The target is 2-phospho-L-lactate guanylyltransferase from Opitutae, possibly a single domain of it: MELVFEVIKQVKGGYVAACRDERIYTQGQDLEELYSNINEALEEAFQGRPKPDPASVKLMVFQELVDAEAS

The starting binder is a nanobody, numbered sequentially along its chain: QVQLQESGGGLVAAGGSLRLSCAASGNVDDIQVTGWYRQAPGKERELVASIFIGDITDYADSVKGRFTISRDNAKNTVYLAMASLKPEDTAVYYCAAVTRERPIVIIAREESFQYWGQGTQVTVSS

This is the structural model for those sequences.
């Protein structure tokens, strides 16, 4: 099973991520924290089931150009 | 603590349009996900659309292409724009929120939504 996380690198710093198919939302201050939180999310979401192969988990990273909260 | 108040429901003819509003108050900076649910008579409540921080959105298959969720951070309000309405869209529509509580990971199942509005009736006549 292939999972895709859509990740937005925010202008103010940090990352927000969503896997729409599993309705998982998480965040991290840097990629290392984000990846750790994604792994924790997969453990929780697939509790009692085989966890997806790490190679089947893909990140699509988008860079925010303008701070969405600056209005 | 977060309070949610829906508005904008009403009676509309099939094919018509309506825009629902969900005004949030209280600790609004704690909101991570806002969702719109609906419940038709005799049916289970179902997720219609959701919006996450960073404006990541998701929709139920039954409303894709017809409904649009959006956010106005200045007004702390989330909108559900509904177009091409059908009689089967008739339901009470609820706004709900997931806040920044532990854990930092959010799995947005219905039971994860801790704050709910009172609901607004949408009726689509044939």
């Amino acid at each position: 099973m292939e999972l895709v996380f859509e990740v937005i690198k925010q202008v103010k710093g940090g990352y927000v991520a969503a896997c729409r198919d599993e309705r998982i939302y998480t965040q991290g201050q840097d990629l290392e924290e984000l990846y750790s939180n994604i792994n924790e999310a997969l453990e929780e979401a697939f509790q009692g089931r085989p966890k997806p192969d790490p190679a089947s988990v893909k990140l699509m990273v988008f860079q925010e150009l303008v701070d969405a909260e600056a209005s | 603590q977060v309070q949610l108040q829906e508005s904008g429901g009403g009676l509309v003819a099939a094919g018509g349009s309506l825009r629902l509003s969900c005004a949030a108050s209280g600790n609004v900076d704690d909101i991570q996900v806002t969702g719109w649910y609906r419940q038709a008579p005799g049916k289970e409540r179902e997720l219609v659309a959701s919006i996450f921080i960073g404006d990541i959105t998701d929709y139920a298959d039954s409303v894709k292409g017809r409904f649009t969720i959006s956010r106005d951070n200045a007004k702390n309000t989330v909108y559900l724009a509904m177009a091409s309405l059908k009689p089967e869209d008739t339901a009470v529509y609820y706004c709900a929120a997931v806040t920044r509580e532990r854990p930092i990971v959010i799995i947005a199942r219905e039971e994860s939504f801790q704050y709910w509005g009172q609901g607004t009736q949408v009726t689509v006549s044939s």

All structures and binding effects here are computed, and however reasonable they look, none has been measured.

## Trial 1: I56G and A108V

Together, I56G in CDR2 and A108V in CDR3 are predicted to diminish binding. In the starting design, our first reference, Ile56 rests against the target's Ile8 and Ala18, while Ala108 touches target Tyr25 and makes a main-chain hydrogen bond with target Arg23. The mutant cannot be placed reliably, so there are no new contacts to read. Removing a hydrophobic side chain could be costly, but either mutation may be responsible.

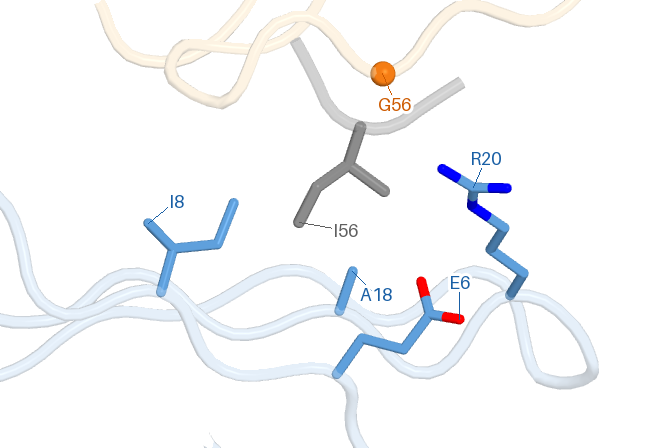
I56G beside Glu6, Ile8, Ala18 and Arg20, with the old side chain in gray, the new residue in orange and target residues in blue. In every panel, a dashed line is a polar contact in that particular model; the text counts only contacts that most of the models share.

## Trial 2: I107V and A108L

With I107V and A108L in CDR3, the modelled interface improves. Val107 meets the target's helical Glu44 and Ala45, as isoleucine did. Leu108 keeps the main-chain bond and the Tyr25 contact, and now also lies against target Arg23. Elsewhere, binder Phe52 gains target Thr26, while binder Val33 loosens from Tyr25. Leucine plausibly covers more of the arginine's aliphatic stem, though the mutations cannot be credited separately. Both enter the reference.

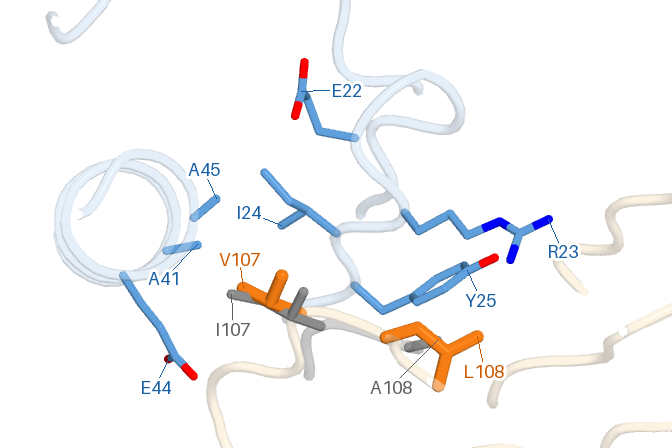
I107V and A108L with target Arg23, Tyr25, Glu44 and Ala45.

## Trial 3: S50G

S50G, in CDR2, is expected to hurt. Serine only grazes target Tyr25 in the reference, and glycine makes no lasting contact. Binder Asp58 gains bonds to target Arg23 and Tyr25, but in CDR3, Ile104 loses its hydrogen bond to target Thr26 and Val105 leaves target Glu40 and Ala41. The serine may therefore help hold the surrounding interface in position.

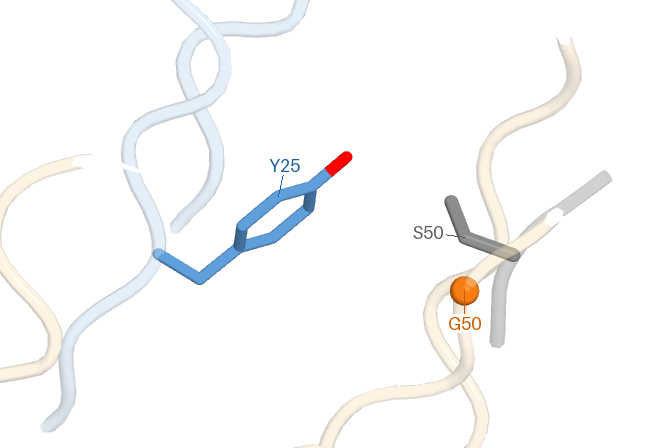
S50G next to target Tyr25.

## Trial 4: V105I

The CDR3 mutation V105I is predicted to boost binding greatly. Both side chains sit against Asn37, Glu40 and Ala41 on the target's helix, and the only other difference is that binder Phe52 loses target Val16. With no new partners to explain the gain, I infer that the extra carbon fills the same space more snugly. Ile105 is carried forward.

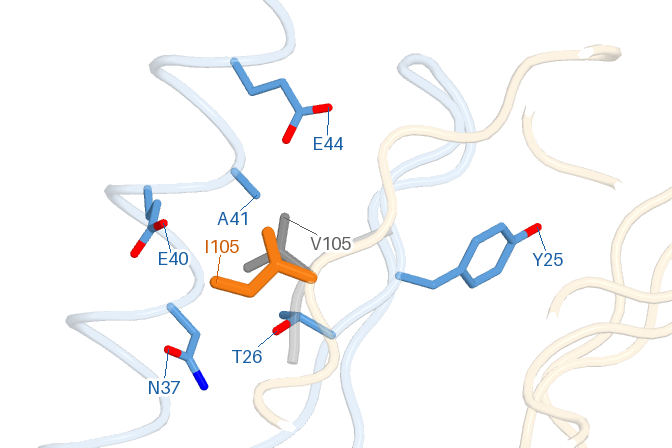
V105I against target Asn37, Glu40 and Ala41.

## Trial 5: I104L

The modelled interface deteriorates with I104L, also in CDR3. Leucine keeps both the backbone hydrogen bond to target Thr26 and the contact with target Gln27, so the contacts leave the result unexplained. Isoleucine's beta branch favors an extended backbone, which may suit a segment running alongside a target strand.

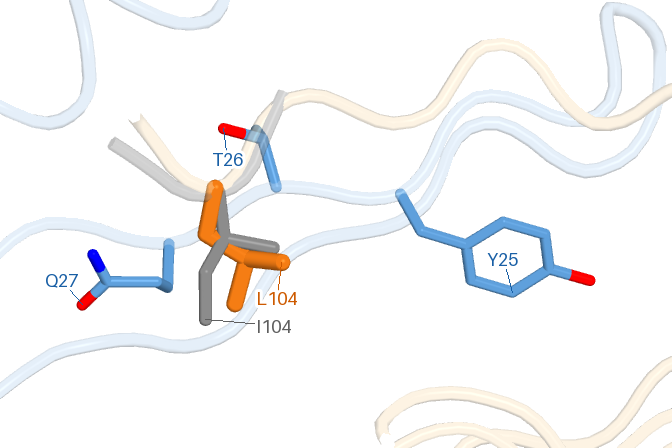
I104L alongside target Tyr25, Thr26 and Gln27.

## Trial 6: D58M

D58M, in CDR2, is predicted to diminish binding. Aspartate lies against target Arg20. Methionine keeps that contact, reaches target Arg23, Ile24 and Tyr25, and bonds to Tyr25 through its backbone. Binder Val33, Ser50 and Phe52 also gain contacts, while binder Ile106 stops packing against Tyr25. The broader footprint apparently cannot make up for removing a negative charge near the target's arginines.

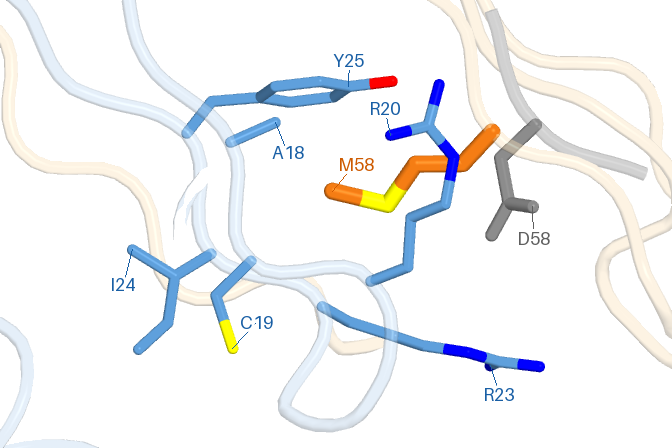
D58M among target Arg20, Arg23, Ile24 and Tyr25.

## Trial 7: D58F and L108E

Combining D58F with L108E is expected to hurt badly. Phe58 spreads across the target from Ala18 to Tyr25. Glu108 still touches Arg23, but loses leucine's main-chain bond to it and the Tyr25 contact. The binder shifts, pulling its Ile104 off target Thr26 and Gln27 and its Ile105 off target Asn37. Either mutation could be disrupting the CDR3 pairing, and offering Arg23 an acid does not rescue the combination.

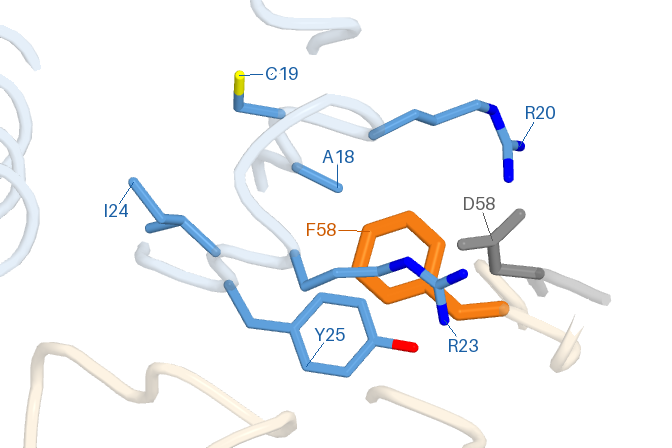
D58F with target Ala18, Cys19, Arg20, Arg23, Ile24 and Tyr25.

## Trial 8: D58Y

D58Y alone makes the modelled interface deteriorate sharply. Tyrosine leans on target Arg23 and hydrogen-bonds to it, but gives up aspartate's contact with Arg20. A neutral ring seems a poor exchange for a small acid in this positively charged spot.

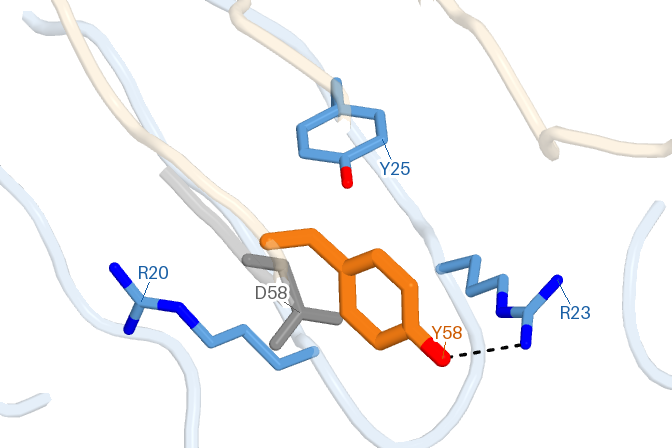
D58Y near target Arg20, Arg23 and Tyr25.

## Trial 9: F52W

For F52W in CDR2, the prediction is greatly diminished binding. Tryptophan touches target Tyr25 and Thr26, as phenylalanine does. However, binder Ile56 lifts off target Val16 and Ala17, even as binder Ile104 gains target Asn37. The larger ring probably props neighboring CDR2 residues away from the sheet.

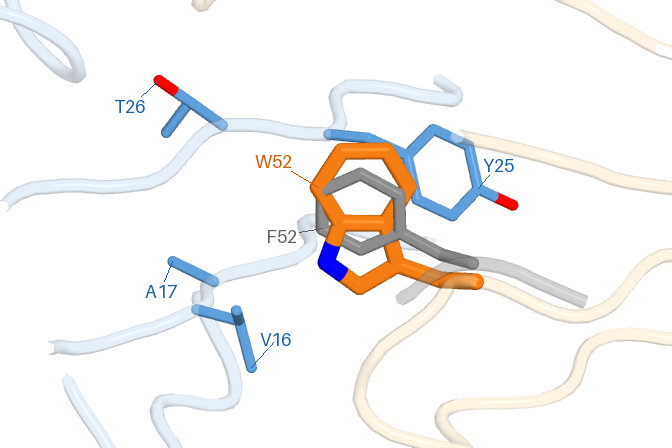
F52W with target Val16, Ala17, Tyr25 and Thr26.

## Trial 10: V107L

V107L is expected to hurt considerably. Leucine retains valine's contacts with target Glu44 and Ala45 and adds Ile24, while binder Gln32 gains a hydrogen bond to target Gln27. These gains do not explain the outcome. Valine and the original isoleucine both branch at the beta carbon, so leucine may be the wrong shape between the target's strand and helix.

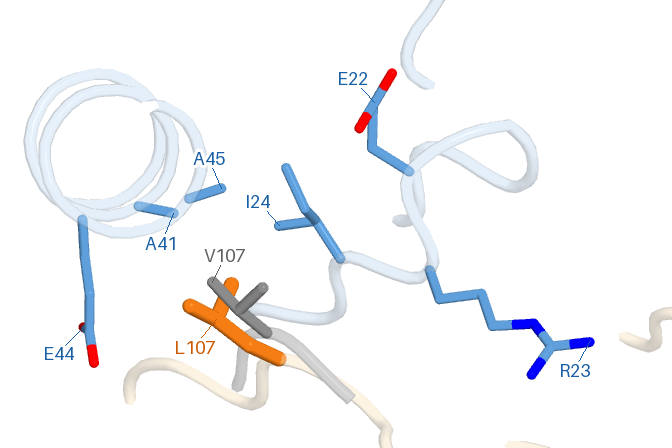
V107L beside target Ile24, Glu44 and Ala45.

## Trial 11: L108G

With L108G, the modelled interface deteriorates severely. Glycine keeps neither leucine's packing against target Arg23 and Tyr25 nor the main-chain bond. The binder moves and picks up contacts elsewhere, but its Ile56 loses target Val16 and Ala17, and its Asp58 loses Arg20. Even a backbone bond seems to need a side chain here to steady it, something alanine could do but flexible glycine does not.

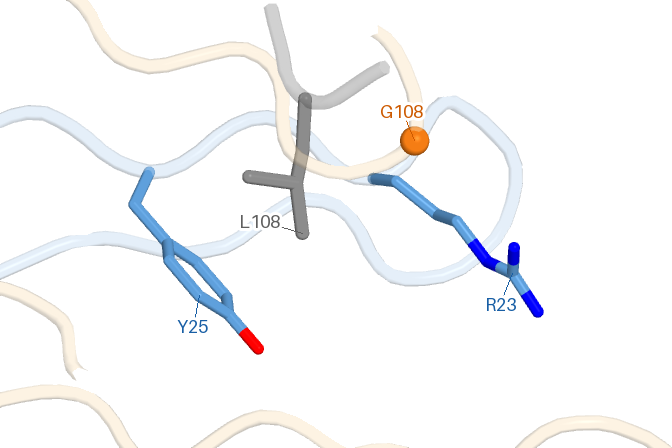
L108G next to target Arg23 and Tyr25.

## Trial 12: V33L

In CDR1, V33L is predicted to boost binding. Valine hardly reaches target Tyr25 in the reference, whereas the longer leucine settles against it, with no contacts lost elsewhere. Closing a gap beside an aromatic ring with more hydrocarbon is the likely benefit. Leu33 joins the reference.

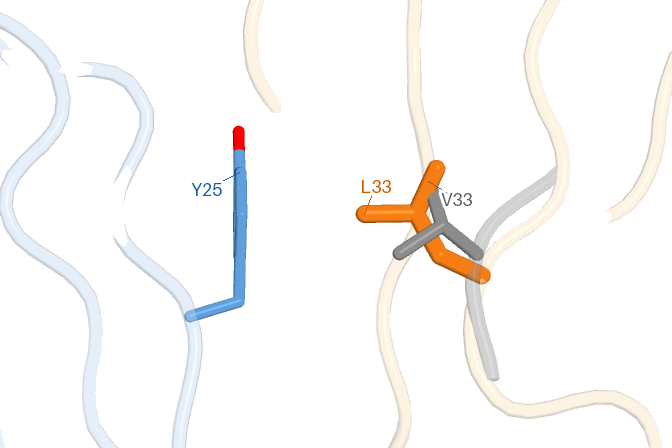
V33L facing target Tyr25.

## Trial 13: F52Y

F52Y is expected to hurt. Tyrosine preserves the contacts with target Tyr25 and Thr26, adds Val16 and hydrogen-bonds to the Thr26 backbone, while binder Gln32 bonds to target Gln27. The contacts alone do not account for the decline. Perhaps burying the hydroxyl costs more than its bond repays, or space is tight, as tryptophan also suggests.

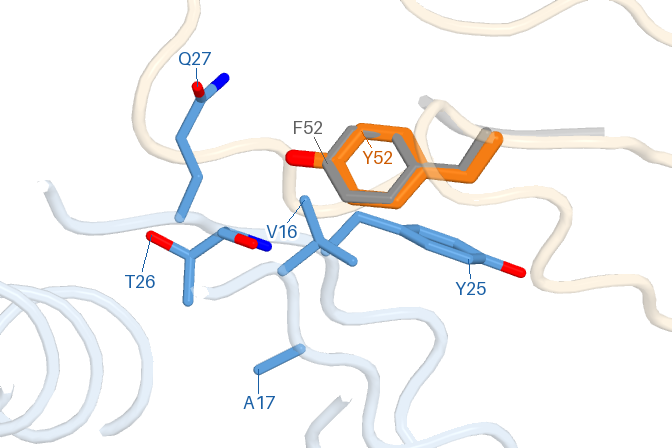
F52Y with target Val16, Tyr25, Thr26 and Gln27.

## Trial 14: D58Y and R102M

D58Y paired with R102M in CDR3 is predicted to diminish binding steeply. In the present reference Asp58 forms a salt bridge with target Arg20, which tyrosine abandons for contact and a hydrogen bond with Arg23. Binder Arg102 only brushes target Gln27 and Gln29, and methionine finds no stable partner. D58Y alone is very costly on the earlier reference, so it probably explains much of this result.

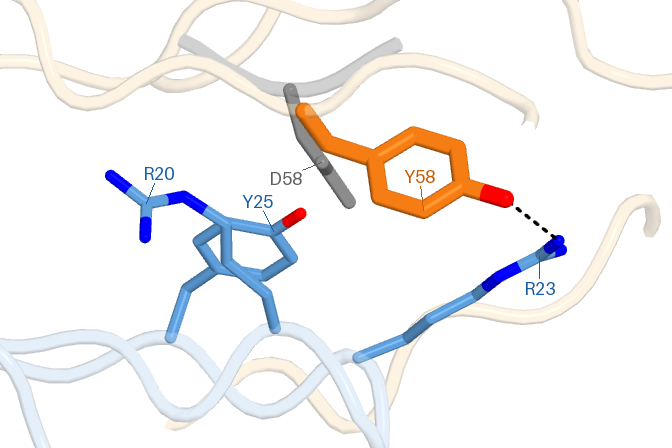
D58Y between target Arg20, Arg23 and Tyr25.

## Trial 15: I56M

I56M leaves predicted binding essentially unchanged. Methionine covers the same sheet patch as isoleucine, the target's Ile8, Val16, Ala17 and Ala18, and extends to Glu6. This surface seems to accept either hydrophobic shape, with no reward for the extra reach. The reference keeps Ile56.

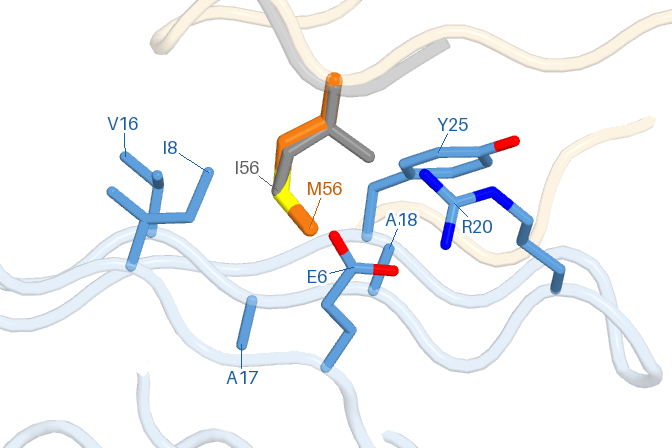
I56M over target Glu6, Ile8, Val16, Ala17 and Ala18.

## Trial 16: D55G and D58G

The modelled interface deteriorates when D55G and D58G are made together in CDR2. Asp55 has only a glancing contact with target Ala68, which disappears. Gly58 scarcely reaches target Arg20, and the salt bridge is gone. That loss fits the other results at position 58, although a more flexible loop or Gly55 itself could contribute.

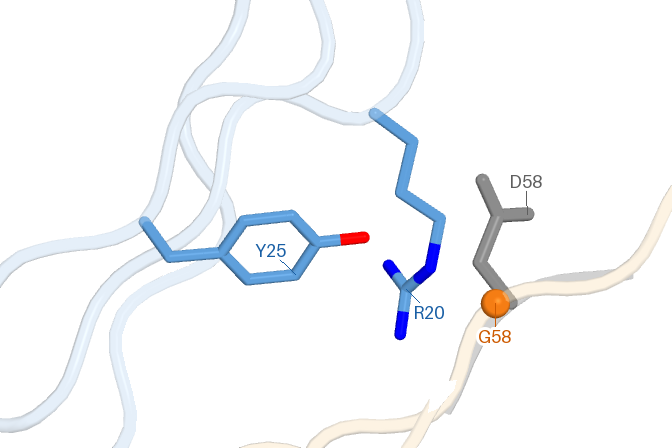
D58G near target Arg20 and Tyr25.

## Trial 17: I105L

I105L is expected to hurt. Leucine stays against target Glu40 and Ala41 but loses Asn37, which both isoleucine and valine touch. Since leucine and isoleucine are the same size, the position of the branch probably decides the fit against this helix.

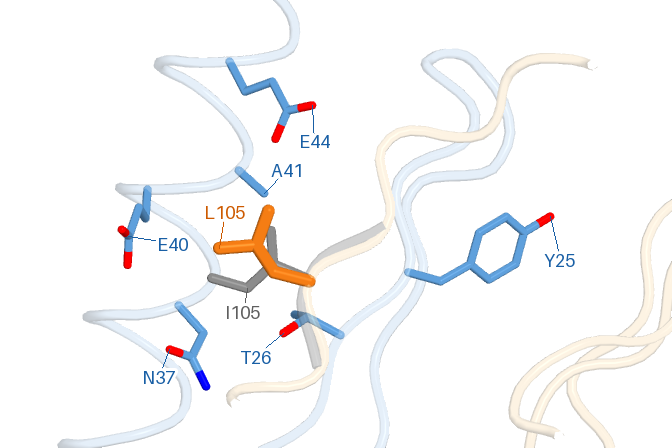
I105L against target Asn37, Glu40 and Ala41.

## What the target wants

The best design is the reference from trial 12, which carries V33L, V105I, I107V and A108L and is predicted to bind far better than the start.

Its sequence is: QVQLQESGGGLVAAGGSLRLSCAASGNVDDIQLTGWYRQAPGKERELVASIFIGDITDYADSVKGRFTISRDNAKNTVYLAMASLKPEDTAVYYCAAVTRERPIIIVLREESFQYWGQGTQVTVSS

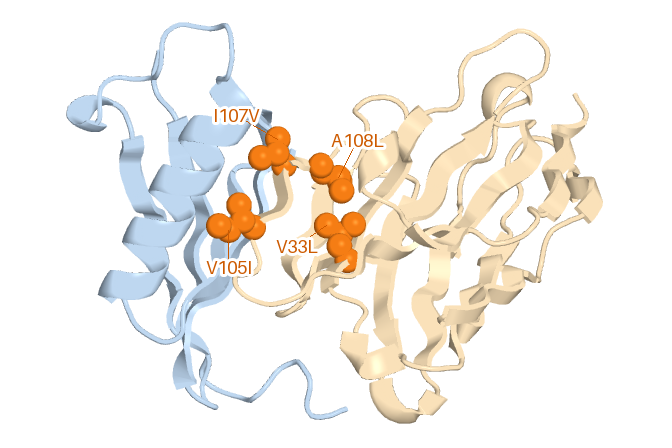
The whole final complex, with the target in pale blue, the binder in pale orange and the side chains that differ from the start as orange spheres.

The predictions favor a CDR3 that pairs with the target's strand, through backbone bonds from binder Ile104, Ile106 and Leu108 to target Thr26, Tyr25 and Arg23. Beta-branched side chains suit this stretch: isoleucine at 104, isoleucine at 105 against the helix, and valine at 107. Leucine fares worse at each, yet suits 108, where it covers Arg23 and Tyr25.

Around target Tyr25, the models prefer binder Leu33, Ser50 and Phe52, with no hydroxyl or larger ring at 52. Position 56 takes a hydrophobic side chain, isoleucine or methionine, over the target's sheet, and 58 is best left as aspartate beside target Arg20.

The predictions argue against glycine at 50 or 108, against neutral replacements at 58, especially aromatic ones, and against adding contacts for their own sake. This target appears to reward close-fitting shape and a well-placed charge.